Antibody Fv variants against a DUF930 domain-containing protein

Target, a DUF930 domain-containing protein from Hyphomicrobiales: MPHISAAPATLLLALVALSAGGLTAAQARSADDQMMRLEPSERIEQVCNTRAMGEVQRGQKGMHPDELVAYAYRDPVVKGAKINAPGAAVRSGGTWYHMAYECETAHEGLDVTRFHYTLGAAIPTSEWGAHYLVGQ

Starting Fv, with heavy (HC) and light (LC) chains each numbered sequentially: VH: EVQLVQSGAEVKKPGASVKVSCKASGYTFDFPLIHWVRQAPGQGLEWIGGILPALDIKFYRRKFQGRVTMTADTSTSTVYMELSSLRSEDTAVYYCARQADKNLAFGYWGQGTLVTVSS VL: DVQVTQSPSSLSASVGDRVTITCRSSESVTQSDGITLLSWYLHKPGKAPQLLIYEASNRASGVPDRFSGSGSGTDFTLTISSLQPEDFATYYCQQLKNGVYTFGQGTKVEIK

The predicted pose of the binder on its target:
């Protein structure tokens, strides 16, 4: 398993609950407690990256994102509970694509309240190394 | 008591990979972040990245992005760090460290694993 | 990445001396929530590092009272009020900003 993107919080909660047979309020609080151990800007980035991949999968036929690098072409900017990632890249089916996203969060970065993205062109394999992008 | 026990020393050739293990014990359901830090001979401490095993969240210092992979096996309470495309400058003692209980600093450390990369 | 510079890089001292080590960050290390994510560690050859101070001024559990941390913004200080034989070691500051942990180069405290 080369690079593991941050799995969606919902997906991780489902995986954590496999042995318990479902999600309870206590299991949901436990996942939030674990997220709170991340530094605030990292927490916001991870939550937003997870949402970004989910939105691409829902909105782009045949896409199954498995990794996202928010800083591939430009540093993201985190201000308060918001992140702007104009130079991101997302991987699906062994191909990296340019991506920009804007994400707003609430509840100390645990929940996404607004999300917008633009998906760009496939990134040539020759550019991957310079931009932290790893093949599958 | 919290303990982090690492795998033994490794000798590797340039271009190879190394996988270091860190077995955790002495704490329960809250599986806090595990970080990896290295120290090359005559150098200071250098953070490599971290993993939050319960949620499978990984983040790496950019310098190592593409060469490092961190994984966790919750059934054995073990975290792994694999570093590929080894170079001589990767010769170092590699430490795993657990985040402290009430803050983001590194409160518990493994004993260290010497990785030597030589021709 | 935020750069962190310690001074001095080394010093010689005797048991009982007061020792002061400084750590300067290229950017303020105070987060938007007001928390200062700066820590101090002690490291002896052949041993794992040991956390001394977290959040600039809080002593970690089990750390003797002679260790204290202070500072804000970009300038931080570790003080050892009366150096003991076990305190001869290398000391590192560590800051966390924008998801990246950065250690200072270290300050070696040697017996005079």
């Amino acid at each position: 398993m080369p690079h593991i993107s941050a799995a969606p919080a919902t997906l991780l909660l489902a995986l954590v609950a496999l042995s318990a047979g479902g999600l309870t309020a206590a299991q949901a609080r436990s996942a939030d407690d674990q997220m709170m151990r991340l530094e605030p800007s990292e927490r916001i980035e991870q939550v937003c990256n997870t949402r970004a991949m989910g939105e691409v999968q829902r909105g782009q036929k045949g896409m199954h994102p498995d990794e996202l690098v928010a800083y591939a072409y430009r540093d993201p900017v985190v201000k308060g509970a918001k992140i702007n990632a104009p130079g991101a890249a997302v991987r699906s089916g062994g191909t990296w694509y340019h991506m920009a996203y804007e994400c707003e969060t609430a509840h100390e970065g645990l929940d996404v309240t607004r999300f917008h993205y633009t998906l760009g062109a496939a990134i040539p394999t020759s550019e991957w190394g310079a931009h932290y992008l790893v093949g599958q | 008591e919290v303990q982090l026990v690492q795998s033994g020393a490794e000798v590797k050739k340039p271009g190879a990979s190394v996988k270091v293990s860190c077995k955790a014990s002495g704490y329960t359901f809250d599986f806090p972040l595990i970080h990896w830090v290295r120290q090359a001979p005559g150098q200071g401490l250098e953070w490599i990245g971290g993993i939050l095993p319960a949620l499978d969240i990984k983040f790496y210092r950019r310098k190592f992005q593409g060469r490092v992979t961190m994984t966790a096996d919750t059934s054995t309470s073990t975290v792994y760090m694999e570093l590929s495309s080894l170079r001589s400058e990767d010769t170092a003692v590699y430490y795993c460290a657990r985040q402290a209980d009430k803050n983001l600093a590194f409160g518990y450390w493994g004993q260290g694993t010497l990785v030597t990369v030589s021709s | 990445d935020v750069q962190v510079t310690q001074s001095p890089s080394s010093l010689s001292a005797s048991v009982g001396d007061r020792v002061t080590i400084t750590c300067r960050s290229s950017e303020s290390v105070t987060q938007s929530d007001g928390i200062t994510l700066l820590s101090w560690y002690l490291h002896k050859p052949g041993k794992a590092p040991q956390l001394l101070i977290y959040e600039a001024s809080n002593r970690a559990s089990g750390v003797p009272d002679r260790f204290s941390g202070s500072g804000s913004g970009t300038d931080f200080t570790l003080t050892i009020s009366s150096l003991q034989p076990e305190d001869f070691a290398t000391y590192y500051c560590q800051q966390l900003k924008n998801g990246v942990y950065t250690f200072g180069q270290g300050t070696k405290v040697e017996i005079k």

Nothing was tested at the bench; all structures and effects on binding were predicted by a model.

Mutant 1. HC D56V/LC T36S, made on the starting Fv. Predicted outcome: a gain of affinity. In CDR-H2, HC D56 had only grazed target I4 and A7, and the valine grazed target T10. LC position 36, in CDR-L1, held no lasting contact with either side chain. The pose shifted, parting HC L52 from target L38 and HC A54 from target Q34. These contacts did not explain the gain, and neither change could be credited alone. This mutant became the template.

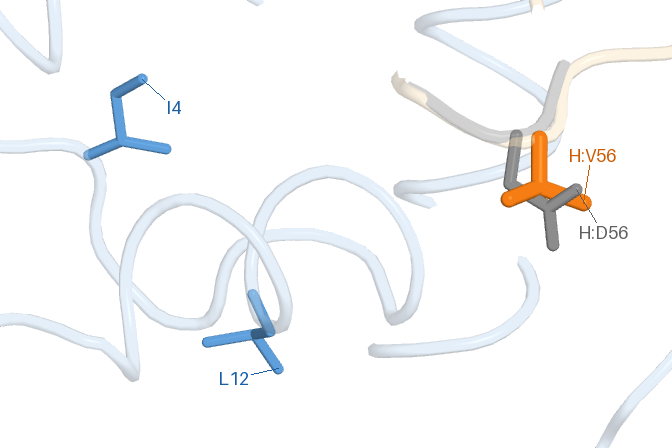
HC D56V with target I4 and L12, showing the old side chain in gray, the new one in orange and target residues in blue. Only one of the repeated predictions is pictured each time, with dashes for its possible hydrogen bonds; the description keeps to bonds found in a majority of the models.

Mutant 2. Carrying HC L33V/LC D33N, the binder was predicted to bind better than the template. HC L33, in CDR-H1, had rested against target R37 and L38. Valine kept only the R37 contact, while HC L52 returned to target L38, perhaps because the shorter side chain left room. LC position 33, in CDR-L1, had no stable contact before or after, though its contribution could not be excluded. Both changes were kept.

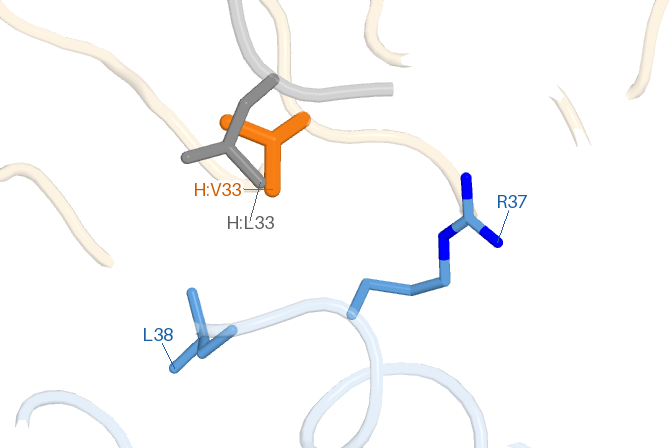
HC L33V beside target R37 and L38.

Mutant 3. With HC P32W/L55I, the modelled grip on the target was far worse. In CDR-H1, tryptophan lay against target R37, which proline had only brushed; in CDR-H2, isoleucine kept leucine's contact with target M35. Target R37 gained a hydrogen bond to the HC F31 backbone but lost those to HC Q99 and the backbones of HC A100 and D101. The bulky ring may have drawn the arginine away from CDR-H3, although it was not tried alone. Neither change was kept.

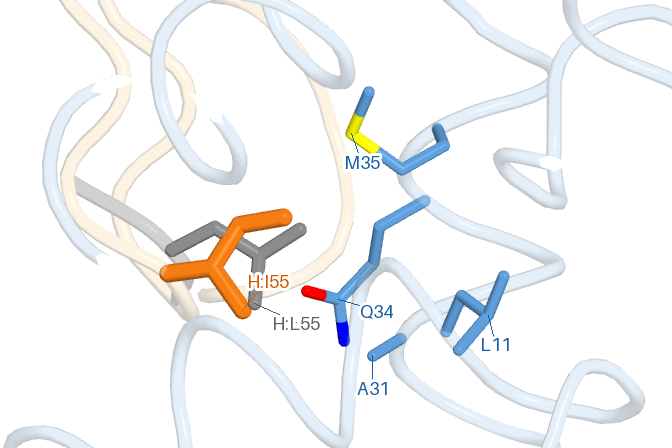
HC L55I among target L11, A31, Q34 and M35.

Mutant 4. With HC D101N introduced, predicted affinity fell. This CDR-H3 position kept its backbone hydrogen bond to target R37, but HC Q99 lost a hydrogen bond and packing with that arginine, and HC L52 left target L38. Asparagine is close to aspartate in shape but neutral, which suggested that a negative charge near target R37 was useful. The template retained aspartate.

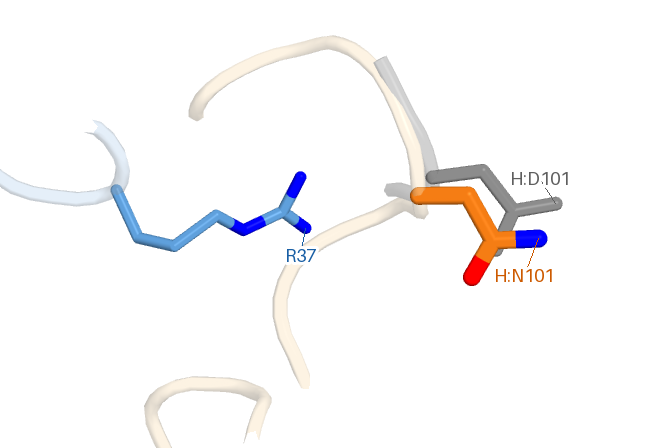
HC D101N next to target R37.

Mutant 5. Owing to HC L55H, the modelled complex weakened greatly. Leucine had packed against target M35, whereas histidine lay against target A31 and Q34 and hydrogen-bonded to the latter. The new polar bond apparently could not make up for the hydrophobic contact with methionine. The change was dropped.

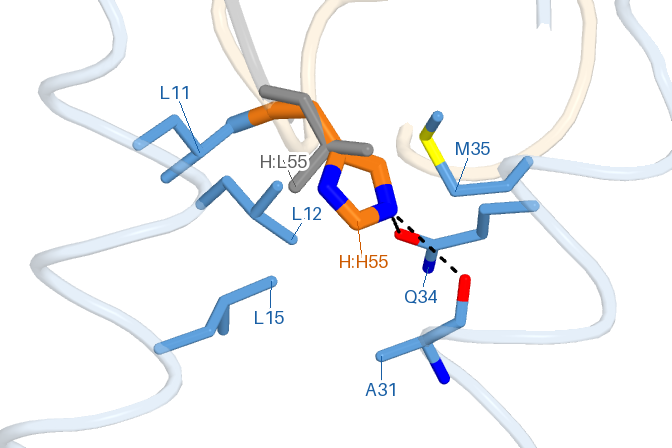
HC L55H with target L11, L12, L15, A31, Q34 and M35.

Mutant 6. HC L104V/LC G99P. Predicted outcome: a large loss of affinity. HC L104, in CDR-H3, had covered target L38 and E39, while valine reached only E39. In CDR-L3, the LC G99 backbone had hydrogen-bonded to target E39; proline, which has no amide hydrogen to donate, merely skimmed target S41 and E42. The pose moved, adding contacts from HC V33, HC H35 and LC L37 but separating HC L52 from target Q34 and LC L96 from target E39. Either change could have done the damage, and both were dropped.

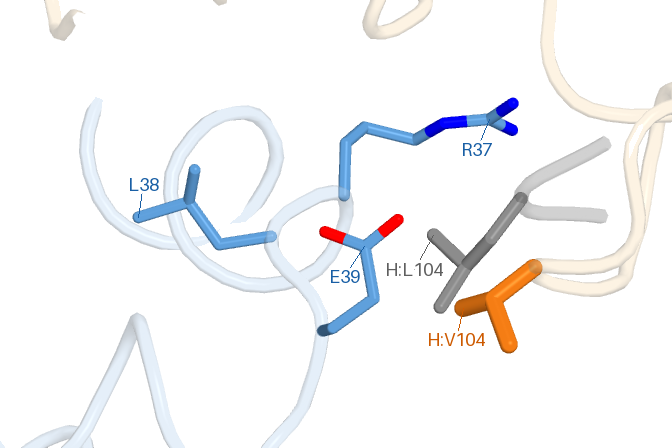
HC L104V beside target R37, L38 and E39.

Mutant 7. Carrying HC G107D, the binder was expected to bind better than the template. Neither residue at this CDR-H3 position made a lasting target contact. The pose shifted, and HC D30 gained a hydrogen bond to target Q34 as HC F31 lost its packing there. HC Q99 lost packing and a hydrogen bond with target R37. The contacts gave no clear reason for the gain, which may have come indirectly through loop shape or charge. The change joined the template.

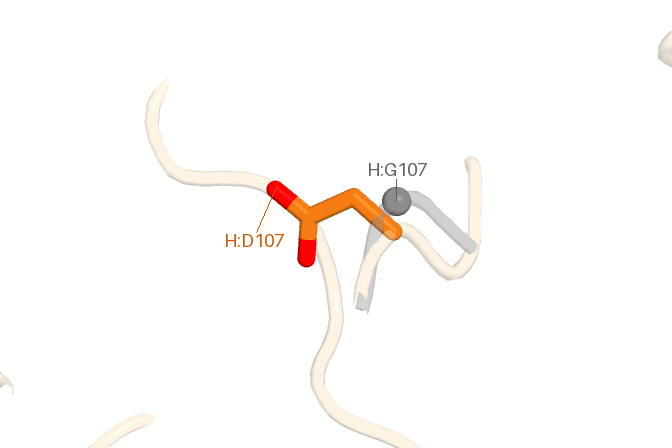
HC G107D, with no target residue near enough to be drawn.

Mutant 8. With HC L104Y, the binder gripped the target better in the prediction. In this template leucine had touched only target E39, whereas tyrosine spanned target L38 and E39. HC I57 lost contact with target M35, and the LC G99 backbone lost a hydrogen bond to target S41. The ring's broader coverage of the target loop probably outweighed those losses. Tyrosine was carried forward.

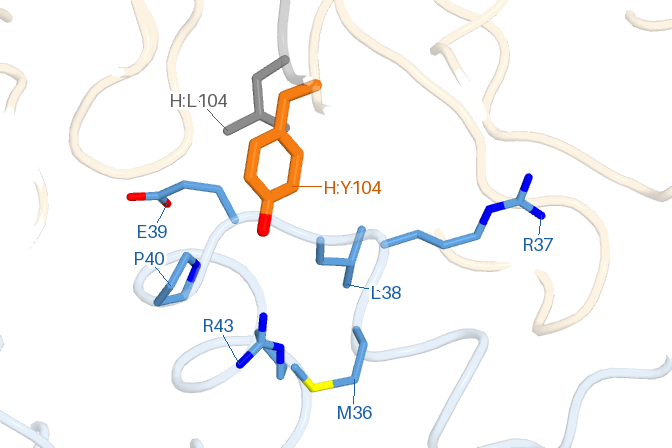
HC L104Y with target M36 to P40 and R43.

Mutant 9. With HC Y104F introduced, computed affinity held about steady. Phenylalanine lay against target L38 and E39 as tyrosine had, and the only contact lost was between HC L55 and target A31. The ring therefore seemed to matter more than the hydroxyl. The template kept tyrosine.

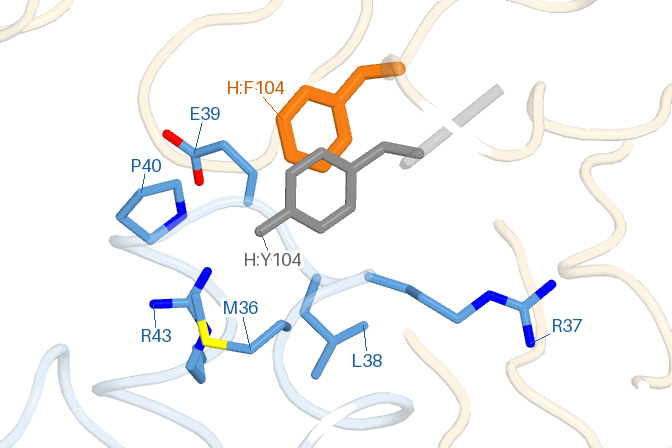
HC Y104F with target M36 to P40 and R43.

Mutant 10. Owing to HC V33Y/D101Q, the complex was predicted to weaken sharply. Tyrosine kept valine's contact with target R37, reached target L38 and hydrogen-bonded to the target Q34 backbone. HC D101 had by now formed salt bridges with target R29 and R37, which glutamine replaced with just a backbone hydrogen bond to R37. Among other rearrangements, HC F31, L52 and A54 lost their respective contacts with target R37, L38 and Q34. Lost charge and crowding by the ring were both plausible causes. The template stayed unchanged.

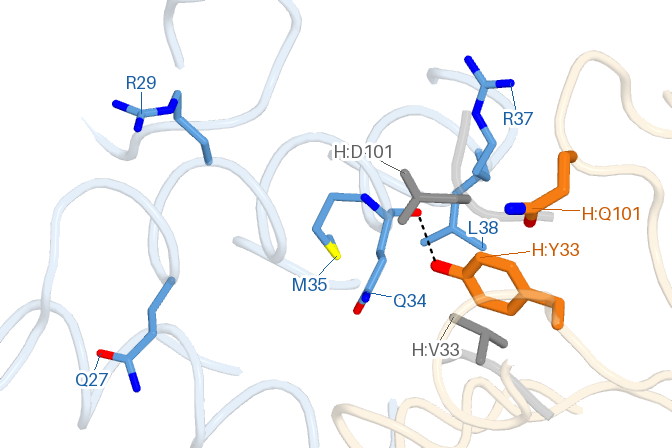
HC V33Y/D101Q with target Q27, R29, Q34, M35, R37 and L38.

Mutant 11. LC N98R. Predicted outcome: essentially no change in affinity. Asparagine and arginine at this CDR-L3 position both made only glancing contact with target E39 and S41. The added positive charge formed no salt bridge with the glutamate, consistent with its lack of effect. It was not adopted.

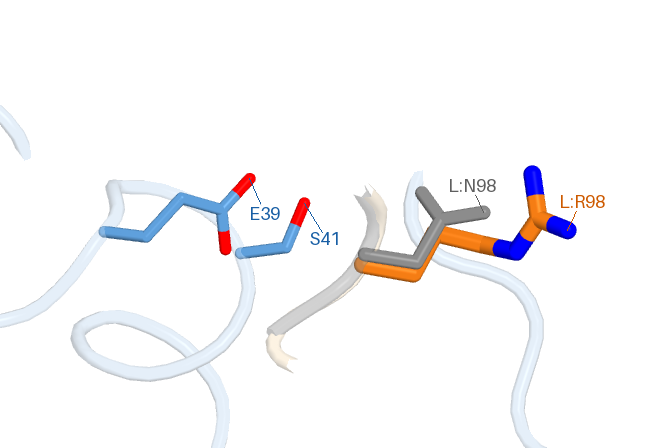
LC N98R near target E39 and S41.

Mutant 12. Carrying HC F59M, the binder was predicted to bind much like the template. Methionine took over phenylalanine's packing against target L38 and E42, suggesting that this CDR-H2 site could use a flexible hydrophobic side chain as readily as a ring. Phenylalanine remained in the template.

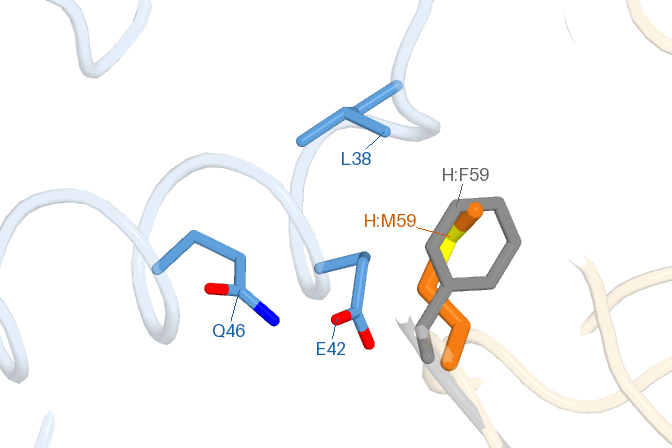
HC F59M beside target L38, E42 and Q46.

Mutant 13. With HC Y104R/LC Q31P, the modelled grip was worse. Arginine still lay against target E39 but traded tyrosine's packing on target L38 for hydrogen bonds to the backbones of target M36 and L38. It also brought a positive charge close to target R43, a likely source of repulsion. In CDR-L1, proline lost glutamine's faint contact with target P40. The two effects could not be separated, and neither change was kept.

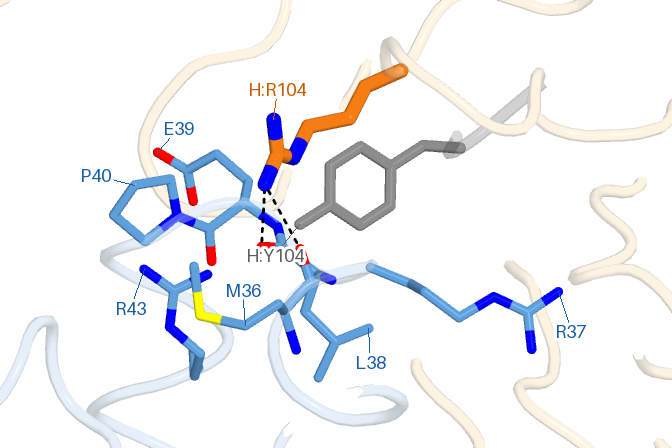
HC Y104R with target M36 to P40 and R43.

Mutant 14. With HC Q99E/D101Q introduced, predicted affinity fell steeply. HC Q99 had hydrogen-bonded to the target R37 backbone, and HC D101 had formed salt bridges with target R29 and R37. Both replacements scarcely reached target R37. Since CDR-H3 kept its net charge, the placement of its charged and polar groups seemed to matter, though neither change was tried alone. Both were discarded.

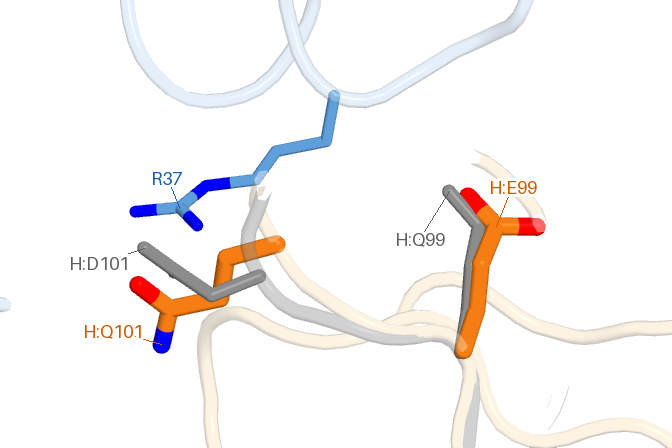
HC Q99E/D101Q near target R37, with the old binder laid onto the new pose.

Mutant 15. Owing to HC Y104I, the computed complex became much weaker. Isoleucine gave up tyrosine's packing against target L38 and E39 and only brushed target R37. The pose shifted: HC L52 and I57 both left target L38, though the latter gained target M35, and HC F31 lost its backbone hydrogen bond to target R37. Hydrophobicity alone appeared insufficient, perhaps because a side chain branched next to the backbone could not reach across the target loop. Tyrosine was retained.

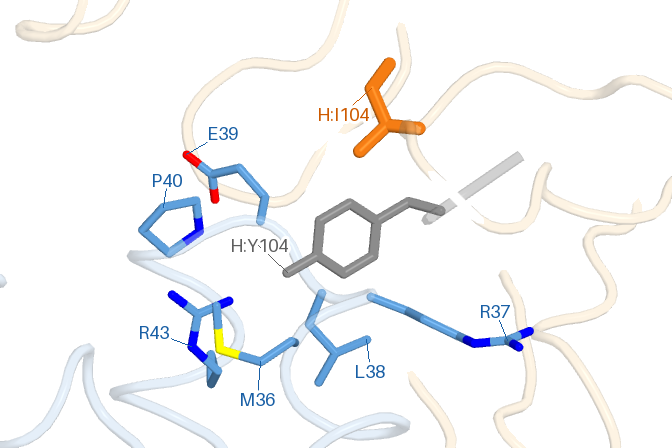
HC Y104I with target M36 to P40 and R43.

The best design overall was mutant 8, which carried HC L33V/D56V/L104Y/G107D and LC D33N/T36S. It was predicted to bind far better than the starting Fv, and its interface was modelled with confidence.

Final sequence: VH: EVQLVQSGAEVKKPGASVKVSCKASGYTFDFPVIHWVRQAPGQGLEWIGGILPALVIKFYRRKFQGRVTMTADTSTSTVYMELSSLRSEDTAVYYCARQADKNYAFDYWGQGTLVTVSS VL: DVQVTQSPSSLSASVGDRVTITCRSSESVTQSNGISLLSWYLHKPGKAPQLLIYEASNRASGVPDRFSGSGSGTDFTLTISSLQPEDFATYYCQQLKNGVYTFGQGTKVEIK

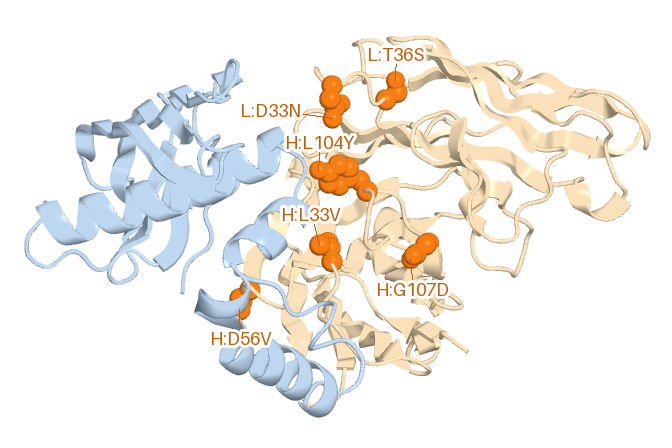
The whole final complex, with the target in pale blue, the binder in pale orange and side chains that differ from the start as orange spheres.

The predictions favored a binder built around target R37, L38 and E39. At target R37, they favored an acidic HC D101, which also paired with target R29, supported by hydrogen bonds from HC Q99 and the HC F31 backbone and by a compact HC V33. Over target L38 and E39, they favored tyrosine or phenylalanine at HC 104, with LC L96 and the LC G99 backbone also holding the glutamate. In CDR-H2, hydrophobic HC L52, A54, L55 and I57 covered target A31, Q34, M35 and L38, and either phenylalanine or methionine served at HC 59. Framework residues HC R62 and Q65 engaged the target's Y71, D75 and Y132 patch but were never varied.

The predictions disfavored neutralizing HC 101, histidine at HC 55 and isoleucine at HC 104. Large rings at HC 32 or 33, valine or arginine at HC 104, glutamate at HC 99 and proline at LC 99 also looked best avoided, although each was seen only alongside a second change.